# Fitting a minibinder to a DUF596 protein

How can a binder cover exposed hydrophobic side chains when acidic groups lie right beside them? Burying nonpolar surface is generally favorable, but taking water away from a carboxylate is costly without a polar partner to replace it. This site, on a DUF596 domain-containing protein from Enterobacterales, poses that problem.

Target sequence: MIKSISENEYKELADAAEGQTLDAVLCYSIPEKVPADFSFEDRKEIFLWVLTRLLNDGRIKLAKHSKFLEGSVEEQVERFRKALPKTEVEMDDGLWFFDDRCPGGAVWILPNGSLNWT

Starting minibinder, 92 residues: MNKKLKKLFEKYKKDPSNFNKAAKDFDEVLEELFGGDENYQEFFDIIKEQKEKYEEVKKEEDFDAEVRREVVKEFLRELLKAYNRIRKKLKQ

A model of the two together, with the target as the first chain:
């Protein structure tokens, strides 16, 4: 069964993660009331859903080496789906996002239109 | 995350060979950024605890290169987890 977060939880997550590296987004990708059987796969699916939402809502863009990633939101999220570690050990408590294997980092689009490059 | 702090995570994720250097570098940057801010005291507690753990681990007969790398990686994981917990609490 796929776990999810509510719309209110998403809005709180987005506000808390604004200006942060993507590891914070993964860290926060968990429902407030955590099911007993919540797994690493559940957290990854929530993360990918949140990433899609942040991109579609215009809260972030993704960039690597100072260049915005090409492709549709769906294509960029699929790159993350394929690149994300298969095991929690490889995710390394979020340190994976600081590894060259990570497809990109967050560039936050602030309310005044300015960019916060992470 | 502040750029200096992010660079430290990147640096020591890539080369986790020297705990004392990592602990010193993080202590200096965290003191610069958050020194005197009680909301971030957990960072300094972690540094102290990890230094104590390091001194015990290096007394073990199997303190080889892999163990030396792992102690640095654990230090990084604890700091990152604390940063994310503190950051989330302060944004609420």
């Amino acid at each position: 069964m796929i776990k999810s977060i509510s719309e209110n939880e998403y809005k709180e997550l987005a506000d808390a993660a604004e200006g942060q590296t993507l590891d914070a987004v993964l860290c926060y990708s968990i429902p407030e009331k955590v099911p007993a059987d919540f797994s690493f796969e559940d957290r990854k699916e929530i993360f990918l859903w949140v990433l899609t939402r942040l991109l579609n809502d215009g809260r972030i863009k993704l960039a690597k080496h100072s260049k915005f990633l090409e492709g549709s939101v769906e294509e960029q999220v699929e790159r993350f789906r394929k690149a994300l570690p298969k095991t929690e050990v490889e995710m390394d408590d979020g340190l994976w996002f600081f590894d060259d294997r990570c497809p990109g980092g967050a560039v936050w689009i602030l309310p005044n239109g300015s960019l916060n490059w992470t | 995350m502040n750029k200096k702090l992010k660079k430290l995570f990147e640096k020591y994720k890539k080369d986790p060979s020297n705990f004392n250097k990592a602990a010193k570098d993080f202590d200096e940057v965290l003191e610069e950024l958050f020194g005197g801010d009680e909301n971030y005291q957990e960072f300094f507690d972690i540094i102290k605890e990890q230094k104590e753990k390091y001194e015990e681990v290096k007394k073990e007969e199997d303190f080889d290169a892999e163990v030396r790398r792992e102690v640095v990686k654990e230090f990084l994981r604890e700091l990152l987890k604390a940063y994310n917990r503190i950051r989330k609490k302060l944004k609420q």

All structures and binding effects here are computed, not measured. Each trial mutates the parent sequence, meaning the best design so far, and only improvements are carried forward.

## Helix 4 lysines and the supporting scaffold

Problem 1. How does E61L look for binding?

Solution. Unremarkable, with predicted binding about the same. Binder residue 61 lies in a loop, where neither glutamate nor leucine keeps contact with the target.

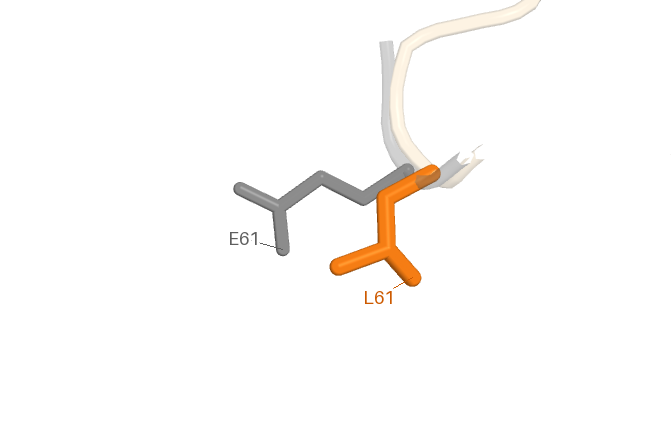
E61L has no target residue near enough to draw; close-ups show the old side chain in gray, the new in orange and target residues in blue. Only one of the repeated predictions is pictured each time, with dashes for its possible hydrogen bonds; the discussion ignores those that don't recur across predictions.

Problem 2. Which tag fits K81T: better, worse or tie?

Solution. A predicted tie. Lys81, on binder helix 4, forms a salt bridge with target Asp93, which the short, neutral threonine gives up. The bridge seems dispensable, perhaps because binder Arg77 also pairs with that aspartate.

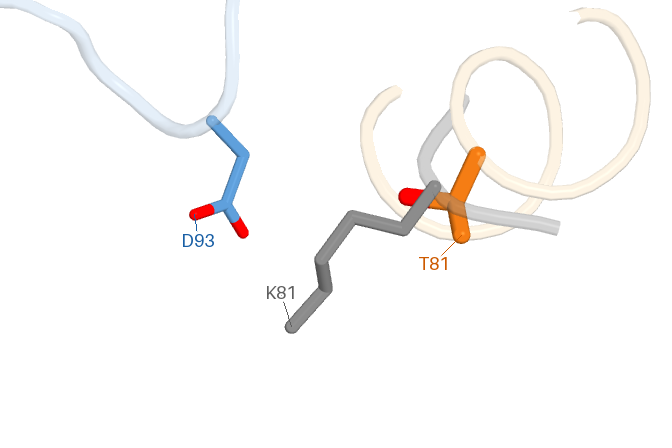
K81T with target Asp93.

Problem 3. Where does K88M stand relative to the parent sequence?

Solution. About level in modelled binding. Binder Lys88, on helix 4, rests against target Tyr28 and hydrogen-bonds to it through its own backbone. Methionine loses that bond but touches both Tyr28 and target Cys27. Elsewhere, binder Met1, Lys81 and Asn84 lose contacts with target Gly19, Asp93 and Ala24, respectively, so gains and losses may cancel.

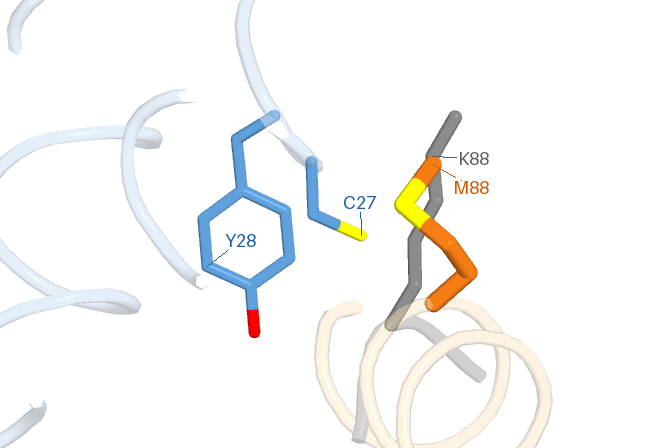
K88M with target Cys27 and Tyr28, the old binder overlaid on the new pose.

Problem 4. What is the binding outlook for F43L?

Solution. Promising: predicted binding improves, and F43L joins the parent sequence. Neither phenylalanine nor leucine at this position on binder helix 3 touches the target consistently, so contacts do not explain the gain.

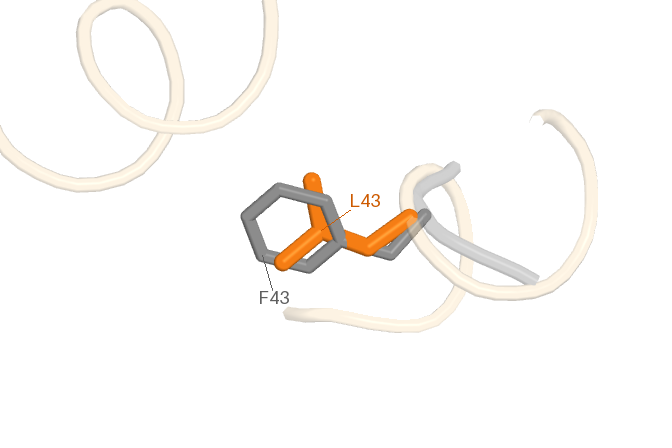
F43L, with no target residue close enough to show.

## Helices 1 and 4 and the N-terminal loop

Problem 5. Is M1N better, worse or a tie?

Solution. Worse, by prediction. Met1, in the binder's opening loop, lays its flexible, nonpolar side chain against target Phe98. Asparagine finds no lasting partner. Binder Asn2 gains a hydrogen bond to the backbone of target Gly19, apparently too little to repay the lost packing.

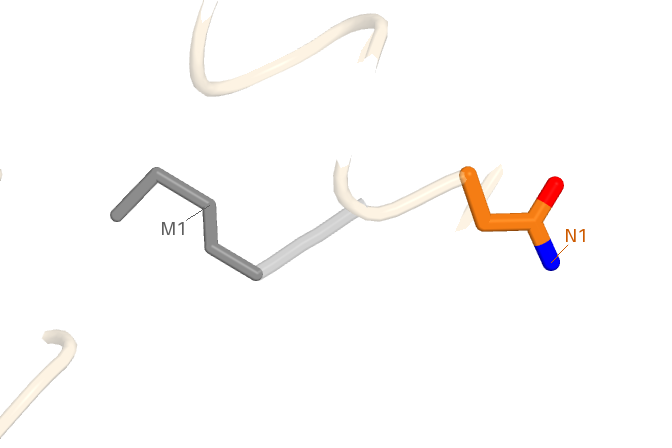
M1N, with the old binder overlaid on the new pose and no target residue in range.

Problem 6. Where does N84I place against the parent sequence?

Solution. Behind it in computed binding. Asn84, on binder helix 4, hydrogen-bonds to target Asp23, touches Ala24 and Cys27, and bonds through its backbone to Tyr28. Isoleucine lies against the latter three but makes neither hydrogen bond. Binder Lys81 also stops packing against target Asp93, and binder Lys88 loses its backbone bond to Tyr28. Nonpolar contact seems a poor substitute for this polar network.

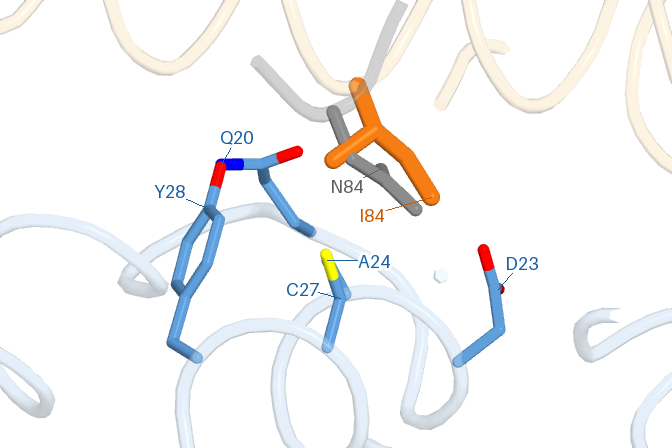
N84I with target Gln20, Asp23, Ala24, Cys27 and Tyr28.

Problem 7. How does E10A look for binding?

Solution. Poor; predicted binding deteriorates. Glu10, on binder helix 1, leans on target Phe98, whereas alanine only grazes the ring. A charged residue can offer useful packing through its methylene groups, and alanine is probably too short to replace them. A new contact between binder Lys13 and target Asp92 does not appear to compensate.

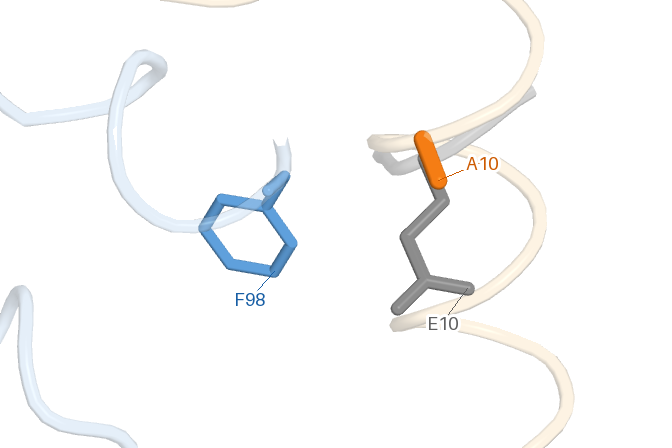
E10A with target Phe98.

Problem 8. Which tag fits F9M: better, worse or tie?

Solution. Worse, as modelled. Phe9, on binder helix 1, spans target Leu95 and Phe98, while methionine keeps only Phe98. A broad, rigid ring likely covers the pair better than a narrow, flexible chain.

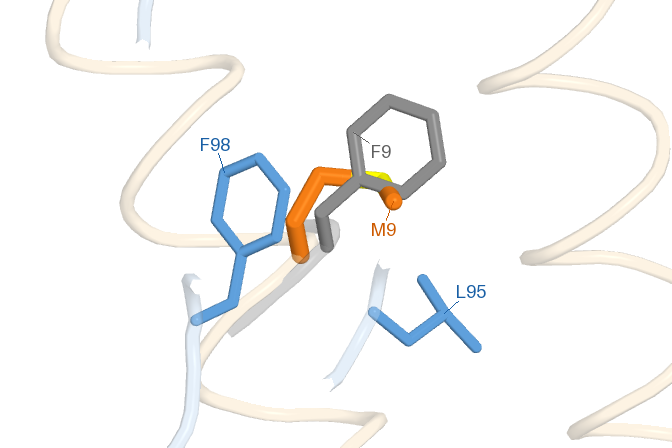
F9M with target Leu95 and Phe98.

Problem 9. Where does R77N stand relative to the parent sequence?

Solution. Far behind in predicted binding. Arg77, on binder helix 4, forms salt bridges with target Asp92 and Asp93 while lying against both and Leu95. Asparagine lacks the charge and reach, a plausible cause. This variant cannot be placed reliably on the target, so its contacts are unknown.

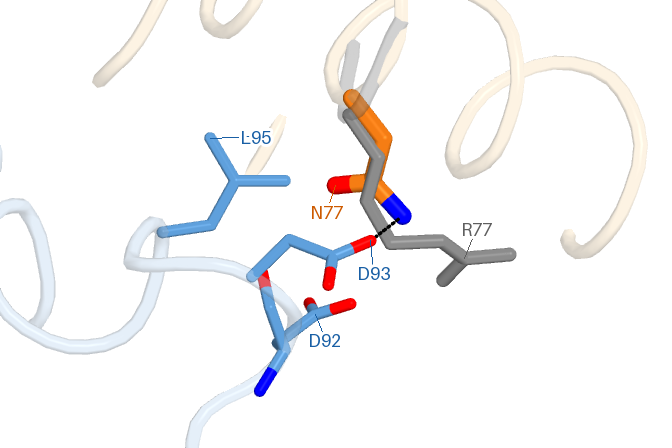
R77N with target Asp92, Asp93 and Leu95.

Problem 10. What is the binding outlook for N84Q?

Solution. Poor; binding is expected to weaken. Glutamine preserves the contacts of binder Asn84, including the hydrogen bond to target Asp23, but binder Lys88 loses its backbone bond to target Tyr28. The extra methylene may disturb the local fit. Since K88M sheds the same bond and ties, that loss is at most a partial explanation.

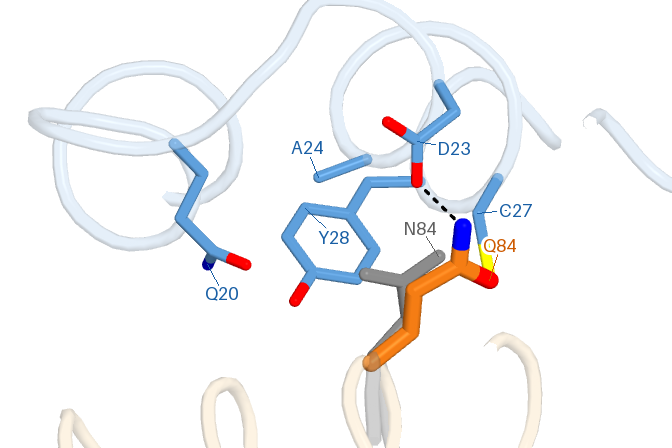
N84Q with target Gln20, Asp23, Ala24, Cys27 and Tyr28.

Problem 11. Is K6L better, worse or a tie?

Solution. Far worse, by prediction. Lys6, on binder helix 1, runs along target Thr21, Phe98 and Thr118 and hydrogen-bonds to the Thr118 backbone. Leucine loses that bond and the Thr21 contact. Binder Phe9 also parts from target Leu95, and binder Asn84 from target Cys27. The position seems to need lysine's combination of a long carbon chain and a hydrogen-bonding tip.

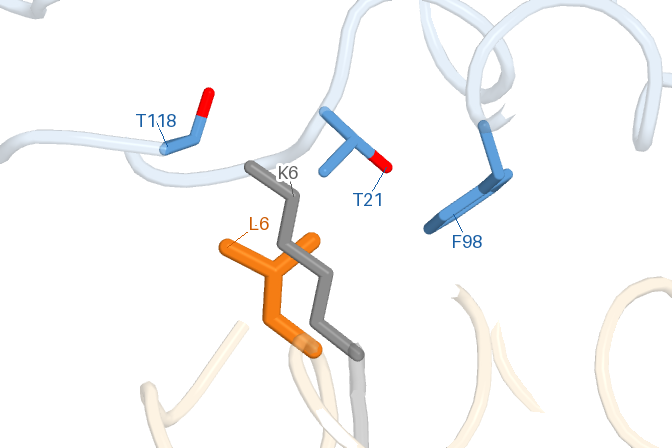
K6L with target Thr21, Phe98 and Thr118.

Problem 12. Where does M1Q place against the parent sequence?

Solution. Behind it in computed binding. As with M1N, the contact with target Phe98 disappears and binder Asn2 bonds to the backbone of target Gly19. Glutamine is close to methionine in length, which suggests that nonpolar character is what both amides lack.

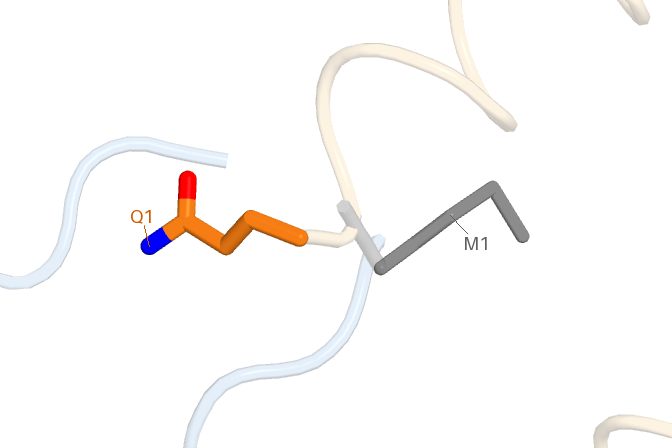
M1Q, with the old binder overlaid on the new pose and no target residue in range.

Problem 13. How does E10V look for binding?

Solution. Promising: modelled binding improves, and E10V is carried forward with F43L. Like glutamate, valine sits against target Phe98. It plausibly supplies the bulk that alanine lacks while removing a negative charge near an acidic surface.

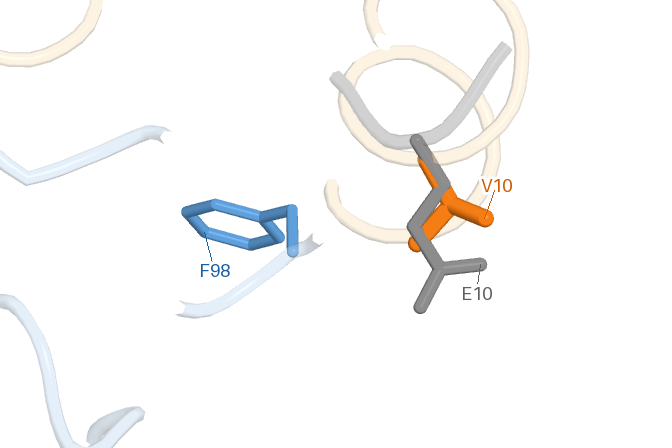
E10V with target Phe98.

## Around the target's acidic loop and the binder's N-terminus

Problem 14. Which tag fits K13V: better, worse or tie?

Solution. Better, by prediction, so K13V enters the parent sequence. Lys13, on binder helix 1, touches target Leu95 and forms a salt bridge with Asp99, but sits near the target's positive Arg101. Valine gives up the bridge and nestles against Leu95, Phe98 and Asp99, while binder Lys73 gains a salt bridge with target Asp92. Broader packing, less repulsion and the new bridge may all contribute.

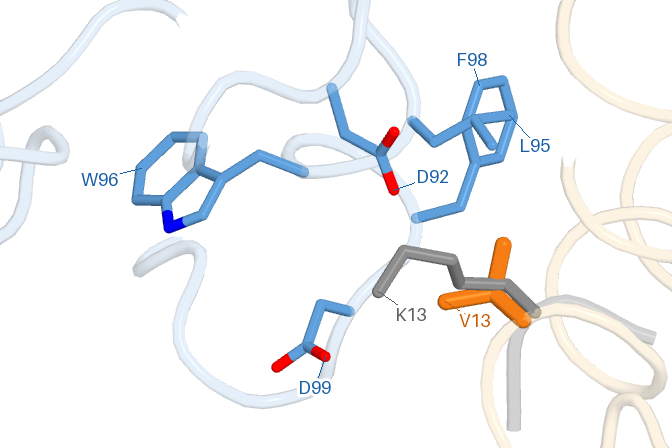
K13V with target Asp92, Leu95, Trp96, Phe98 and Asp99.

Problem 15. Where does R77M stand relative to the parent sequence?

Solution. Far behind in predicted binding. Methionine keeps arginine's packing against target Asp92, Asp93 and Leu95 but cannot form its salt bridges. Together with R77N, this points to the charged guanidinium group as the feature that matters.

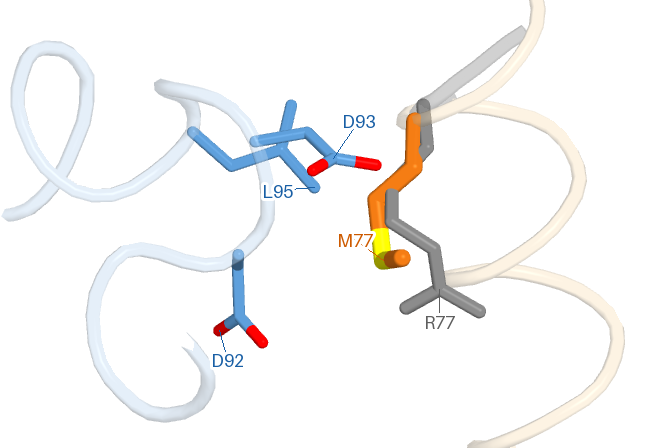
R77M with target Asp92, Asp93 and Leu95.

Problem 16. What is the binding outlook for N2D?

Solution. Unremarkable, with computed binding essentially unchanged. Neither residue at this binder loop position holds on to the target, so the added charge probably faces solvent.

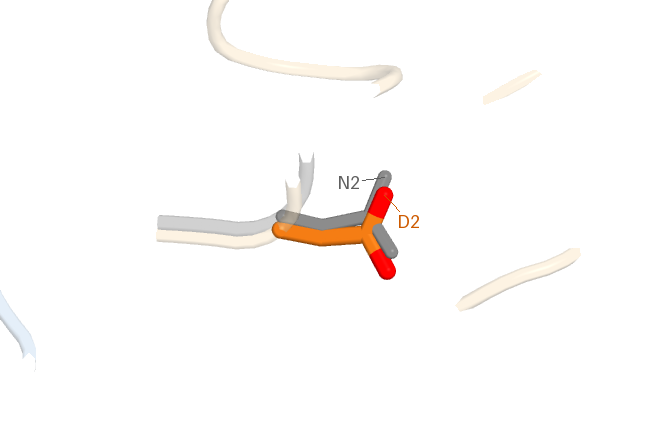
N2D, with no target residue close enough to show.

Problem 17. Is V13M better, worse or a tie?

Solution. Far worse, as modelled. Methionine keeps valine's contact with target Leu95 but loses Phe98 and Asp99. Binder Arg77 also loses its salt bridge to target Asp93, and binder Lys88 its backbone bond to target Tyr28. With lysine and methionine both trailing valine, a compact side chain seems to seat the binder best.

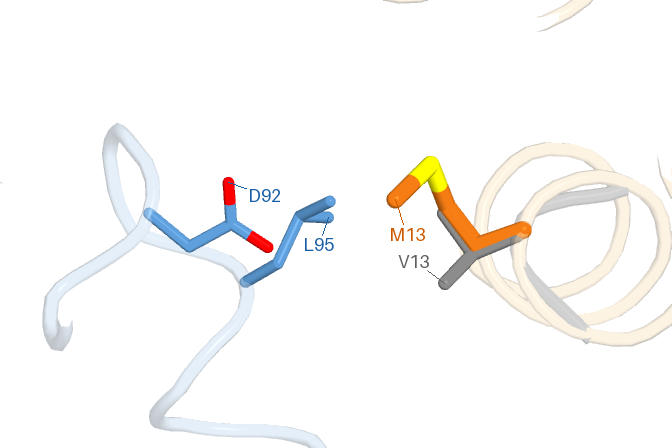
V13M with target Asp92 and Leu95, the old binder overlaid on the new pose.

## The whole interface

The best design of the series combines F43L, E10V and K13V. Its predicted binding is far better than the start's, and its interface is modelled with confidence.

Final sequence: MNKKLKKLFVKYVKDPSNFNKAAKDFDEVLEELFGGDENYQELFDIIKEQKEKYEEVKKEEDFDAEVRREVVKEFLRELLKAYNRIRKKLKQ

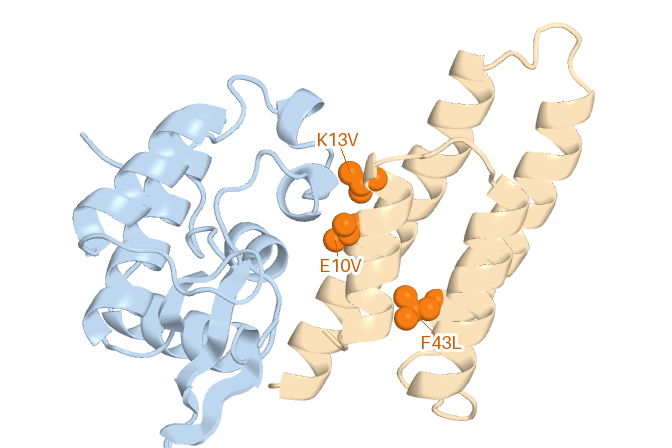
The final complex, with the target pale blue, the binder pale orange and the side chains changed by F43L, E10V and K13V as orange spheres.

The predictions favor nonpolar cover for target Leu95 and Phe98: methionine at binder position 1, an aromatic ring at 9 and compact valines at 10 and 13. Binder Leu76 and Leu80 also touch this patch, though no trial tests them. Away from the interface, leucine is preferred to phenylalanine at 43.

Around the patch, they favor well-fitted polar partners: binder Arg77 for target Asp92 and Asp93, binder Lys6 for the backbone of target Thr118, and binder Asn84 for target Asp23. Binder positions 2, 61, 81 and 88 tolerate the mutations tried. For predicted binding, the changes to avoid are neutralizing 77, making 6 or 84 nonpolar, lengthening 13 or 84, removing the ring at 9, trimming 10 to alanine and placing an amide side chain at 1.